Side-chain replacements in a nanobody modelled against Helicobacter ClpS

The starting design is a 122-residue nanobody that sits against helices and an adjoining loop of Helicobacter ClpS, the ATP-dependent Clp protease adapter protein. Every complex described here is modelled, and every outcome is a prediction rather than a measurement.

Target sequence: MAMALTSSQEMTLTKISEPIMASVIILNDDYTPMDFVINILMSVFEKNQDQATQIMLEVHHKGSGVCGIYPYDIAELKLQIAREKTKTAQLPLQLELQIL

Starting nanobody: EVQLVESGGGLVQPGGSLRLSCAASGFTLSESLMSWVRQAPGKGLEWVADIFRNTPVTYYVDSVKGRFTISRDNAKKSLYLQMNSLRAEDTAVYYCARELDDRLWSRTNFHRGQGTLVTVSS

Folding the sequences together gives this model.
């Protein structure tokens, strides 16, 4: 029997291949140093110094900022790593995950 | 000891331009987060532009992005705000501000000068 895909299977396979994407969000607070936020953005979210500083200033002005957008599993891992670094530093920095 | 003196304000027509200056003394300008802050009549303080310490990285509030440019000249110990395409809503007293706190959200601990008035009117 030939193993040709039907048009229904082709549509199903195409839709199944799309990854679920998520944003990681940093929230503002009164206690976390600006340089700590820059360092987290560089070390966990792979931003360069200028990108990290820009995001930090955005958080400073607007109350929140996007650390990055990743496939859900990667975003969740990066969120966990950032939370562990924050806890180790005894800082109250809050991060959230928003499914897109 | 620490002094910030703003100048360059005035009356300008909509669509016009002004360049504000801030003479700074008593601290190292390049090592501070510097801002321009404005207060429209009857309103609170609004931070409109920042320039971060030791970098050329800047931030602008959406209402002025693309029209205003913050810069600093460390040799002249001066901070500048170039304001283009001015609108009536830009009418305010403009202050040069030095942020004293390195925390993520703290707009209550800063030095500022006496301000310079910008009036945008026909």

Numbering is sequential along each chain and follows no antibody scheme. In the binder's CDR2, Phe52, Val57 and Tyr59 lie along the helical stretch from target Asp50 to His61. CDR3 follows the target loop and sets Leu104 among target Val37, Met56 and Val59, while Leu33 of CDR1 meets target Met34. Each mutant is made from and compared with the reference, the best design up to that point.

Swapping in glycine in place of binder Trp105 gives a stronger predicted binder, which becomes the reference. The indole rested against target Asn28, His60 and His61; glycine instead hydrogen-bonds to His60 through its backbone. Binder Leu104 gains a backbone bond to target Asp30 and contact with His60, suggesting that a more flexible CDR3 settles better.

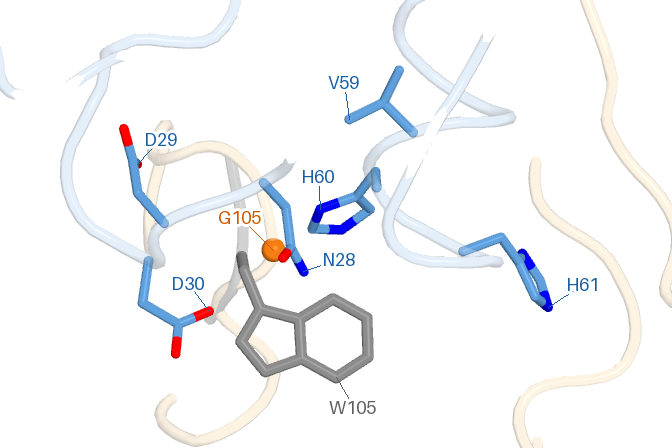
Glycine in place of Trp105 near target Asn28, His60 and His61, with the old residue gray, the new orange and the target's blue. Here and below, any dashes link polar atoms that lie close in one sampled model; only those that persist from model to model count as bonds in the text.

Grafting phenylalanine in place of Asp102 onto the reference loosens its modelled grip. The backbone bond to target Met34 survives, and the ring adds packing there. However, binder Leu104 and Gly105 revert to hydrogen bonds like those of the starting design, which may outweigh the added contact.

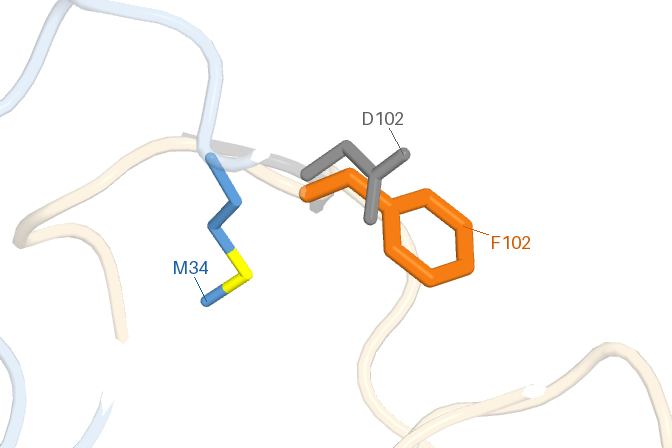
Phenylalanine in place of Asp102, beside target Met34.

Introducing lysine in place of binder Arg53, methionine in place of Asp101 and tryptophan in place of Asp102 lowers predicted binding. Lysine preserves the salt bridge to target Asp35, but methionine finds no lasting partner and tryptophan keeps only the backbone bond to target Met34. The added hydrophobic bulk appears to go unused.

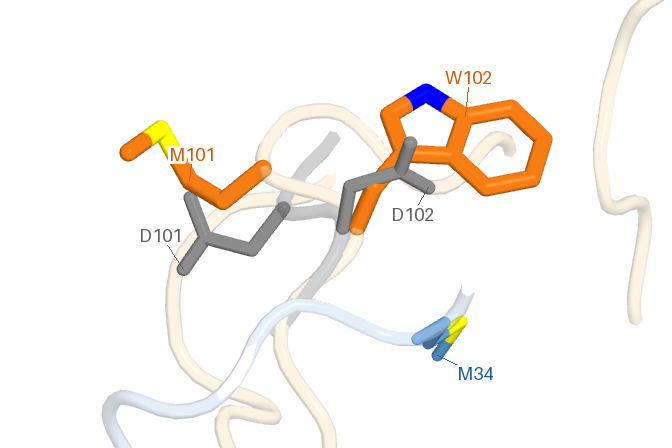
Tryptophan in place of Asp102 and methionine in place of Asp101, with target Met34.

The mutant with isoleucine in place of Asp102 and threonine in place of Arg107 is predicted to fare worse. Isoleucine retains the backbone bond to target Met34. Arginine hydrogen-bonded to target His60 and His61, which the shorter threonine does not reach, a plausible cost that cannot be separated from the other replacement.

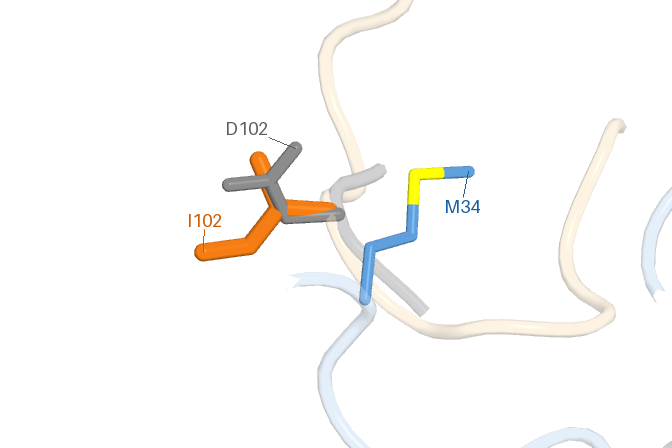
Isoleucine in place of Asp102, beside target Met34.

Swapping in leucine in place of binder Gly105 is expected to leave a weaker binder. CDR3 slips by one residue: Leu105 takes over the site lined by target Val37, Met56 and Val59, and the backbone bond to target Met34 passes from binder Asp102 to Arg103. The adjacent leucines may be competing for one pocket.

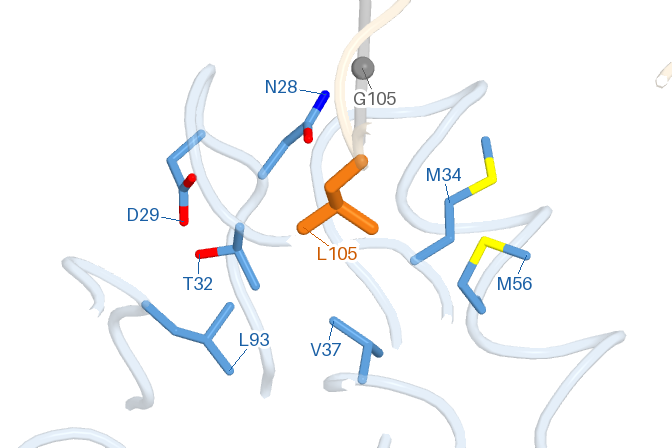
Leucine in place of Gly105 near target Thr32, Val37 and Met56, with the old binder laid onto the new pose.

Grafting phenylalanine in place of Leu33, glutamate in place of Asp102 and isoleucine in place of Leu104 onto the reference improves its predicted grip, and all three are carried forward. The ring extends beyond target Met34 to Leu57 and His60, the longer acid lies against Met34, and isoleucine keeps leucine's partners. Fuller packing is a likely explanation, though no single replacement can be credited.

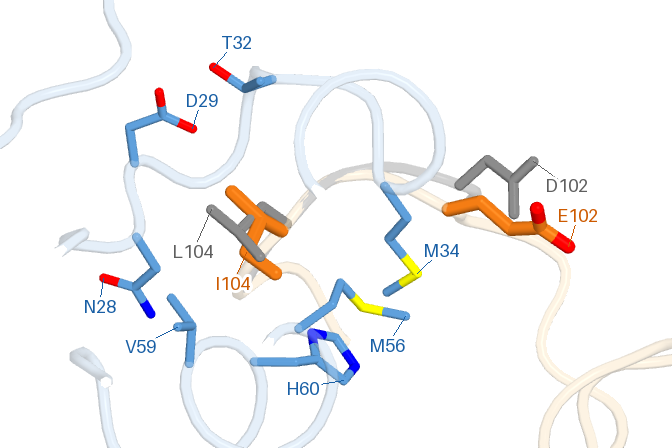
Isoleucine in place of Leu104 and glutamate in place of Asp102, with target Met34, Met56 and Val59.

Introducing isoleucine in place of binder Phe33, tyrosine in place of Val57 and asparagine in place of Thr58 sharply lowers predicted binding. Isoleucine reaches only target Met34. Tyrosine, despite its size, loses valine's contacts with target Thr53 and Gln54, and the neighbouring backbone bond to Gln54 disappears. The interface thins at CDR1 and CDR2 together.

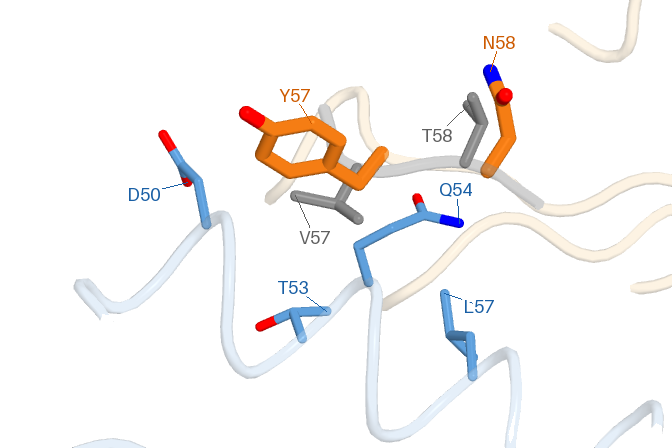
Tyrosine in place of Val57 and asparagine in place of Thr58, with target Asp50, Thr53 and Gln54.

For glutamate in place of binder Val57 and glycine in place of Tyr59, the computed verdict is strongly detrimental. Glutamate brings a negative charge close to target Asp50, while glycine removes the ring that covered target Leu57, Glu58, His61 and Lys62. Repulsion and lost packing probably both contribute.

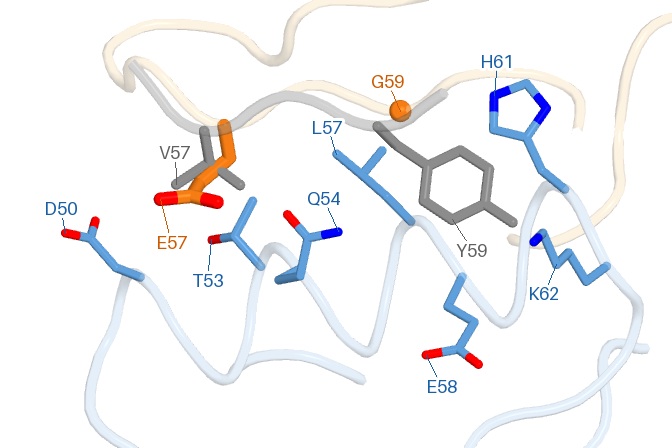
Glutamate in place of Val57 and glycine in place of Tyr59, with target Asp50, Leu57, Glu58 and His61.

Swapping in tryptophan in place of binder Phe52 and isoleucine in place of Glu99 yields a stronger predicted binder and the new reference. Tryptophan keeps target Met34, Ile38, Thr53 and Met56 but gives up Leu57, and neither residue at binder position 99 makes a steady contact. The larger ring may fill this mostly nonpolar patch better, but the contacts alone do not explain the gain.

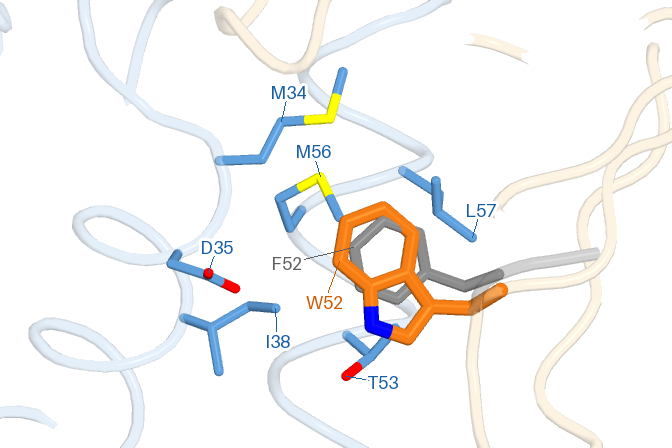
Tryptophan in place of Phe52, among target Met34, Ile38, Thr53 and Met56.

Grafting methionine in place of Phe33, serine in place of Arg103 and valine in place of Ile104 onto the reference greatly loosens its modelled grip. The pose shifts, methionine misses target Leu57, and the smaller valine no longer rests against target His60. A new hydrogen bond from serine to the backbone of target Asp30 apparently cannot compensate.

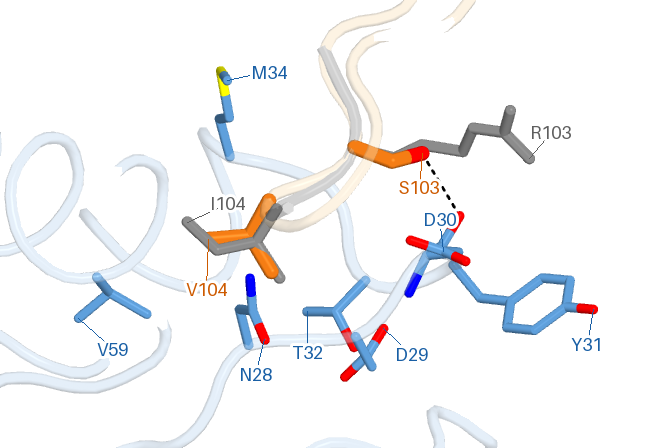
Valine in place of Ile104 and serine in place of Arg103, with target Asp30, Tyr31 and Val59.

Introducing phenylalanine in place of binder Trp52, aspartate in place of Glu102 and leucine in place of Ile104 lowers predicted binding. All three restore starting residues. Phenylalanine regains target Leu57, but aspartate loses packing against target Met34 and leucine against Thr32. Their backbone bonds to those two residues persist, hinting that side-chain fit matters as well.

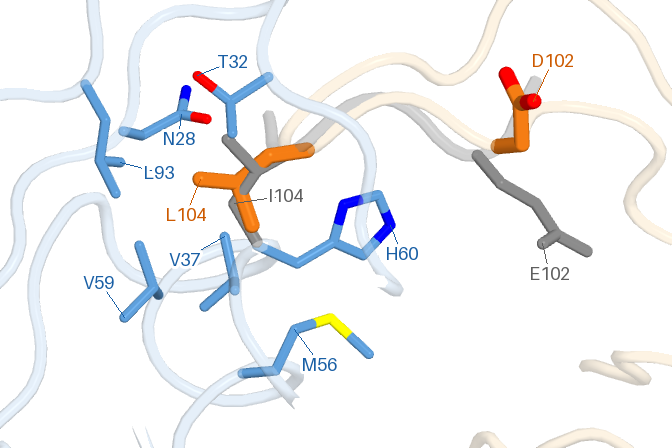
Leucine in place of Ile104 and aspartate in place of Glu102, with target Thr32, Val37 and Met56.

The mutant with asparagine in place of Trp52 and leucine in place of Ile104 is predicted to fare far worse. Leucine still occupies its pocket, whereas asparagine touches only target Thr53, abandoning Met34, Ile38 and Met56. A small polar amide seems poorly suited to that hydrophobic surface.

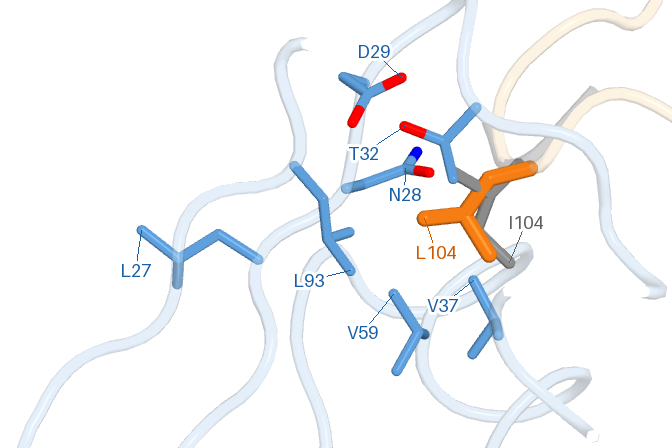
Leucine in place of Ile104, near target Asn28, Thr32, Val37 and Val59.

Swapping in lysine in place of binder Glu102 is expected to leave a weaker binder. Glutamate sits near target Asp35, so reversing its charge might seem helpful, yet lysine forms no salt bridge. Packing against target Met34 is lost, as is the backbone bond from binder Ile104 to target Asp29. Loop fit may matter more here than charge.

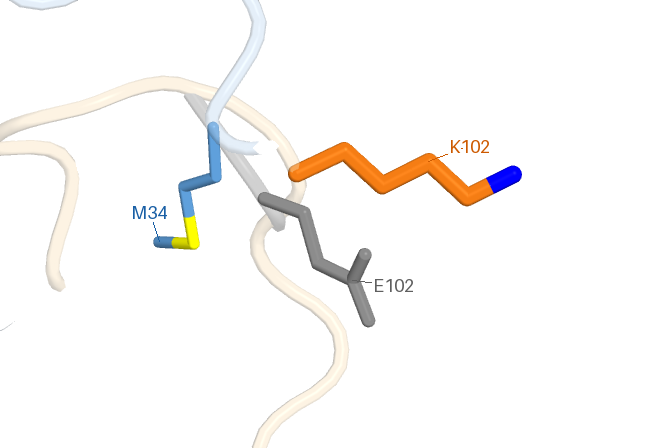
Lysine in place of Glu102, beside target Met34.

Grafting phenylalanine in place of Trp52 and aspartate in place of Glu102 onto the reference loosens its predicted grip. Again the smaller ring picks up target Leu57 and the shorter acid loses its packing against Met34. Binder Ile104 is retained this time, so these two reversions together are enough to incur a cost.

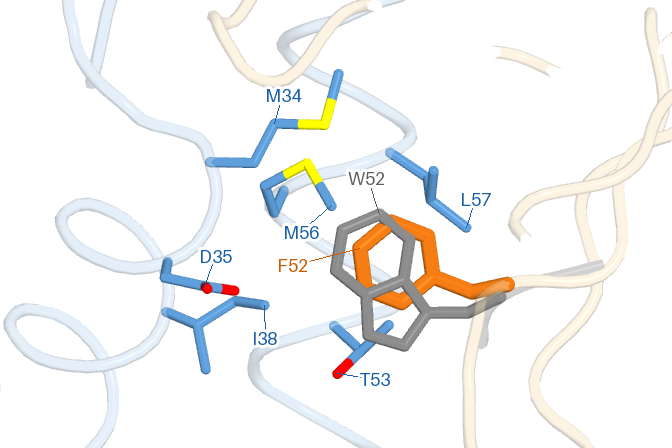
Phenylalanine in place of Trp52, among target Met34, Ile38, Met56 and Leu57.

Introducing arginine in place of binder Trp52, isoleucine in place of Arg103 and leucine in place of Ile104 greatly lowers predicted binding. The new arginine pairs with target Asp35 but loses Ile38, isoleucine spreads along target Asp30 to Pro33, and CDR3 rearranges its hydrogen bonds. Placing a charge on the nonpolar patch may cost more than the salt bridge returns.

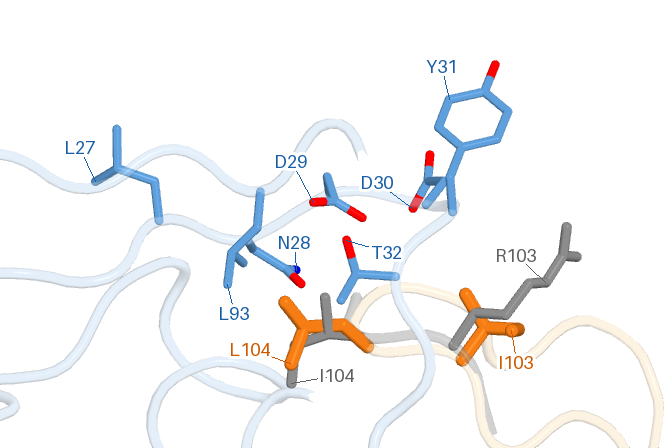
Leucine in place of Ile104 and isoleucine in place of Arg103, along target Leu27 to Thr32.

For arginine in place of binder Tyr59, arginine in place of Glu102 and glutamate in place of Arg103, the computed verdict is strongly detrimental. The former residues lay against target Leu57, Glu58, His61, Met34 and Tyr31. The mutant cannot be placed reliably on the target, so there are no new contacts to interpret.

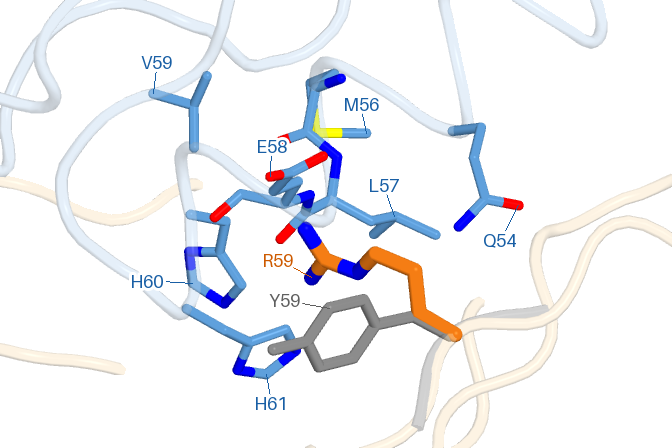
Arginine in place of Tyr59 near target Leu57, Glu58 and His61, with the mutant laid onto the reference pose.

Swapping in tyrosine in place of binder Asp50, glutamine in place of Thr58 and aspartate in place of Ser106 gives a weaker predicted binder. Tyrosine preserves the hydrogen bond to target His61, and glutamine the backbone bond to target Gln54. The new aspartate only grazes target Asp29 and Asp30, and binder Ile104 loses its backbone bonds to both, consistent with repulsion from this acidic loop.

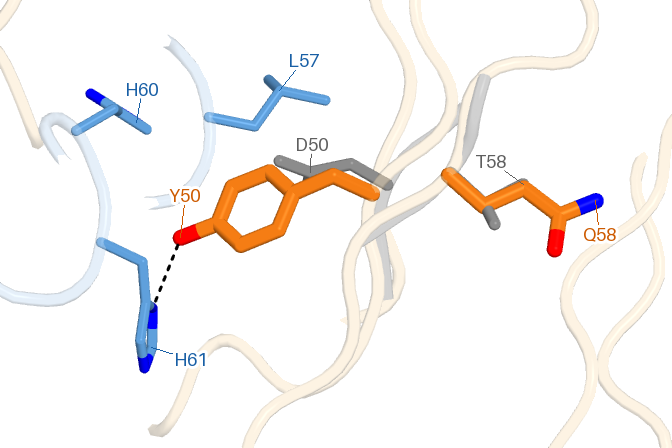
Tyrosine in place of binder Asp50 and glutamine in place of Thr58, with target Leu57, His60 and His61.

The best design overall carries Phe33, Trp52, Ile99, Glu102, Ile104 and Gly105. Its interface is modelled with confidence, and it is predicted to bind far better than the starting nanobody.

Final sequence: EVQLVESGGGLVQPGGSLRLSCAASGFTLSESFMSWVRQAPGKGLEWVADIWRNTPVTYYVDSVKGRFTISRDNAKKSLYLQMNSLRAEDTAVYYCARILDERIGSRTNFHRGQGTLVTVSS

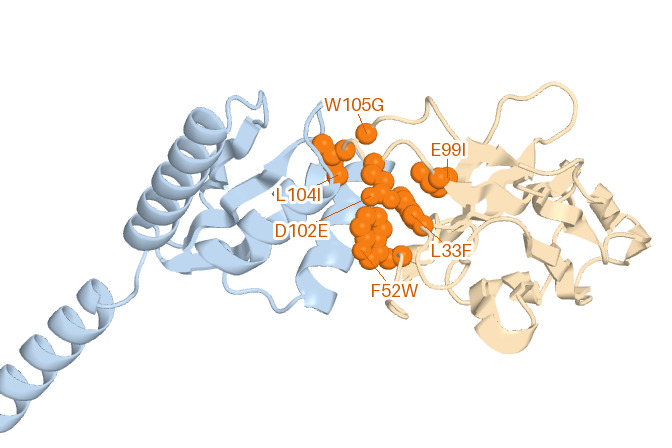
The whole final complex, with the target pale blue, the binder pale orange and side chains that differ from the start as orange spheres.

The predictions favor a binder with two hydrophobic anchors: a large aromatic at position 52, against target Met34, Ile38 and Met56, and an aliphatic residue of isoleucine's size at 104, among target Val37, Met56 and Val59. Around them, they favor aromatic rings at binder positions 33 and 59, a compact valine at 57, glutamate at 102 and glycine at 105, with the CDR3 backbone bonded to the target loop. Binder Arg53 and Asp62 supply salt bridges to target Asp35 and Lys62, while binder Asp50 and Arg107 hydrogen-bond to target His61.

The predictions disfavor small polar or charged residues at binder position 52, loss of the ring at 33 or 59, bulky hydrophobic or basic residues at 102, large side chains at 105, and acids at 57 or 106, where they face target aspartates. Only positions 102 and 105 are tested by single replacements, so the other preferences are inferred from mutants that change several residues at once.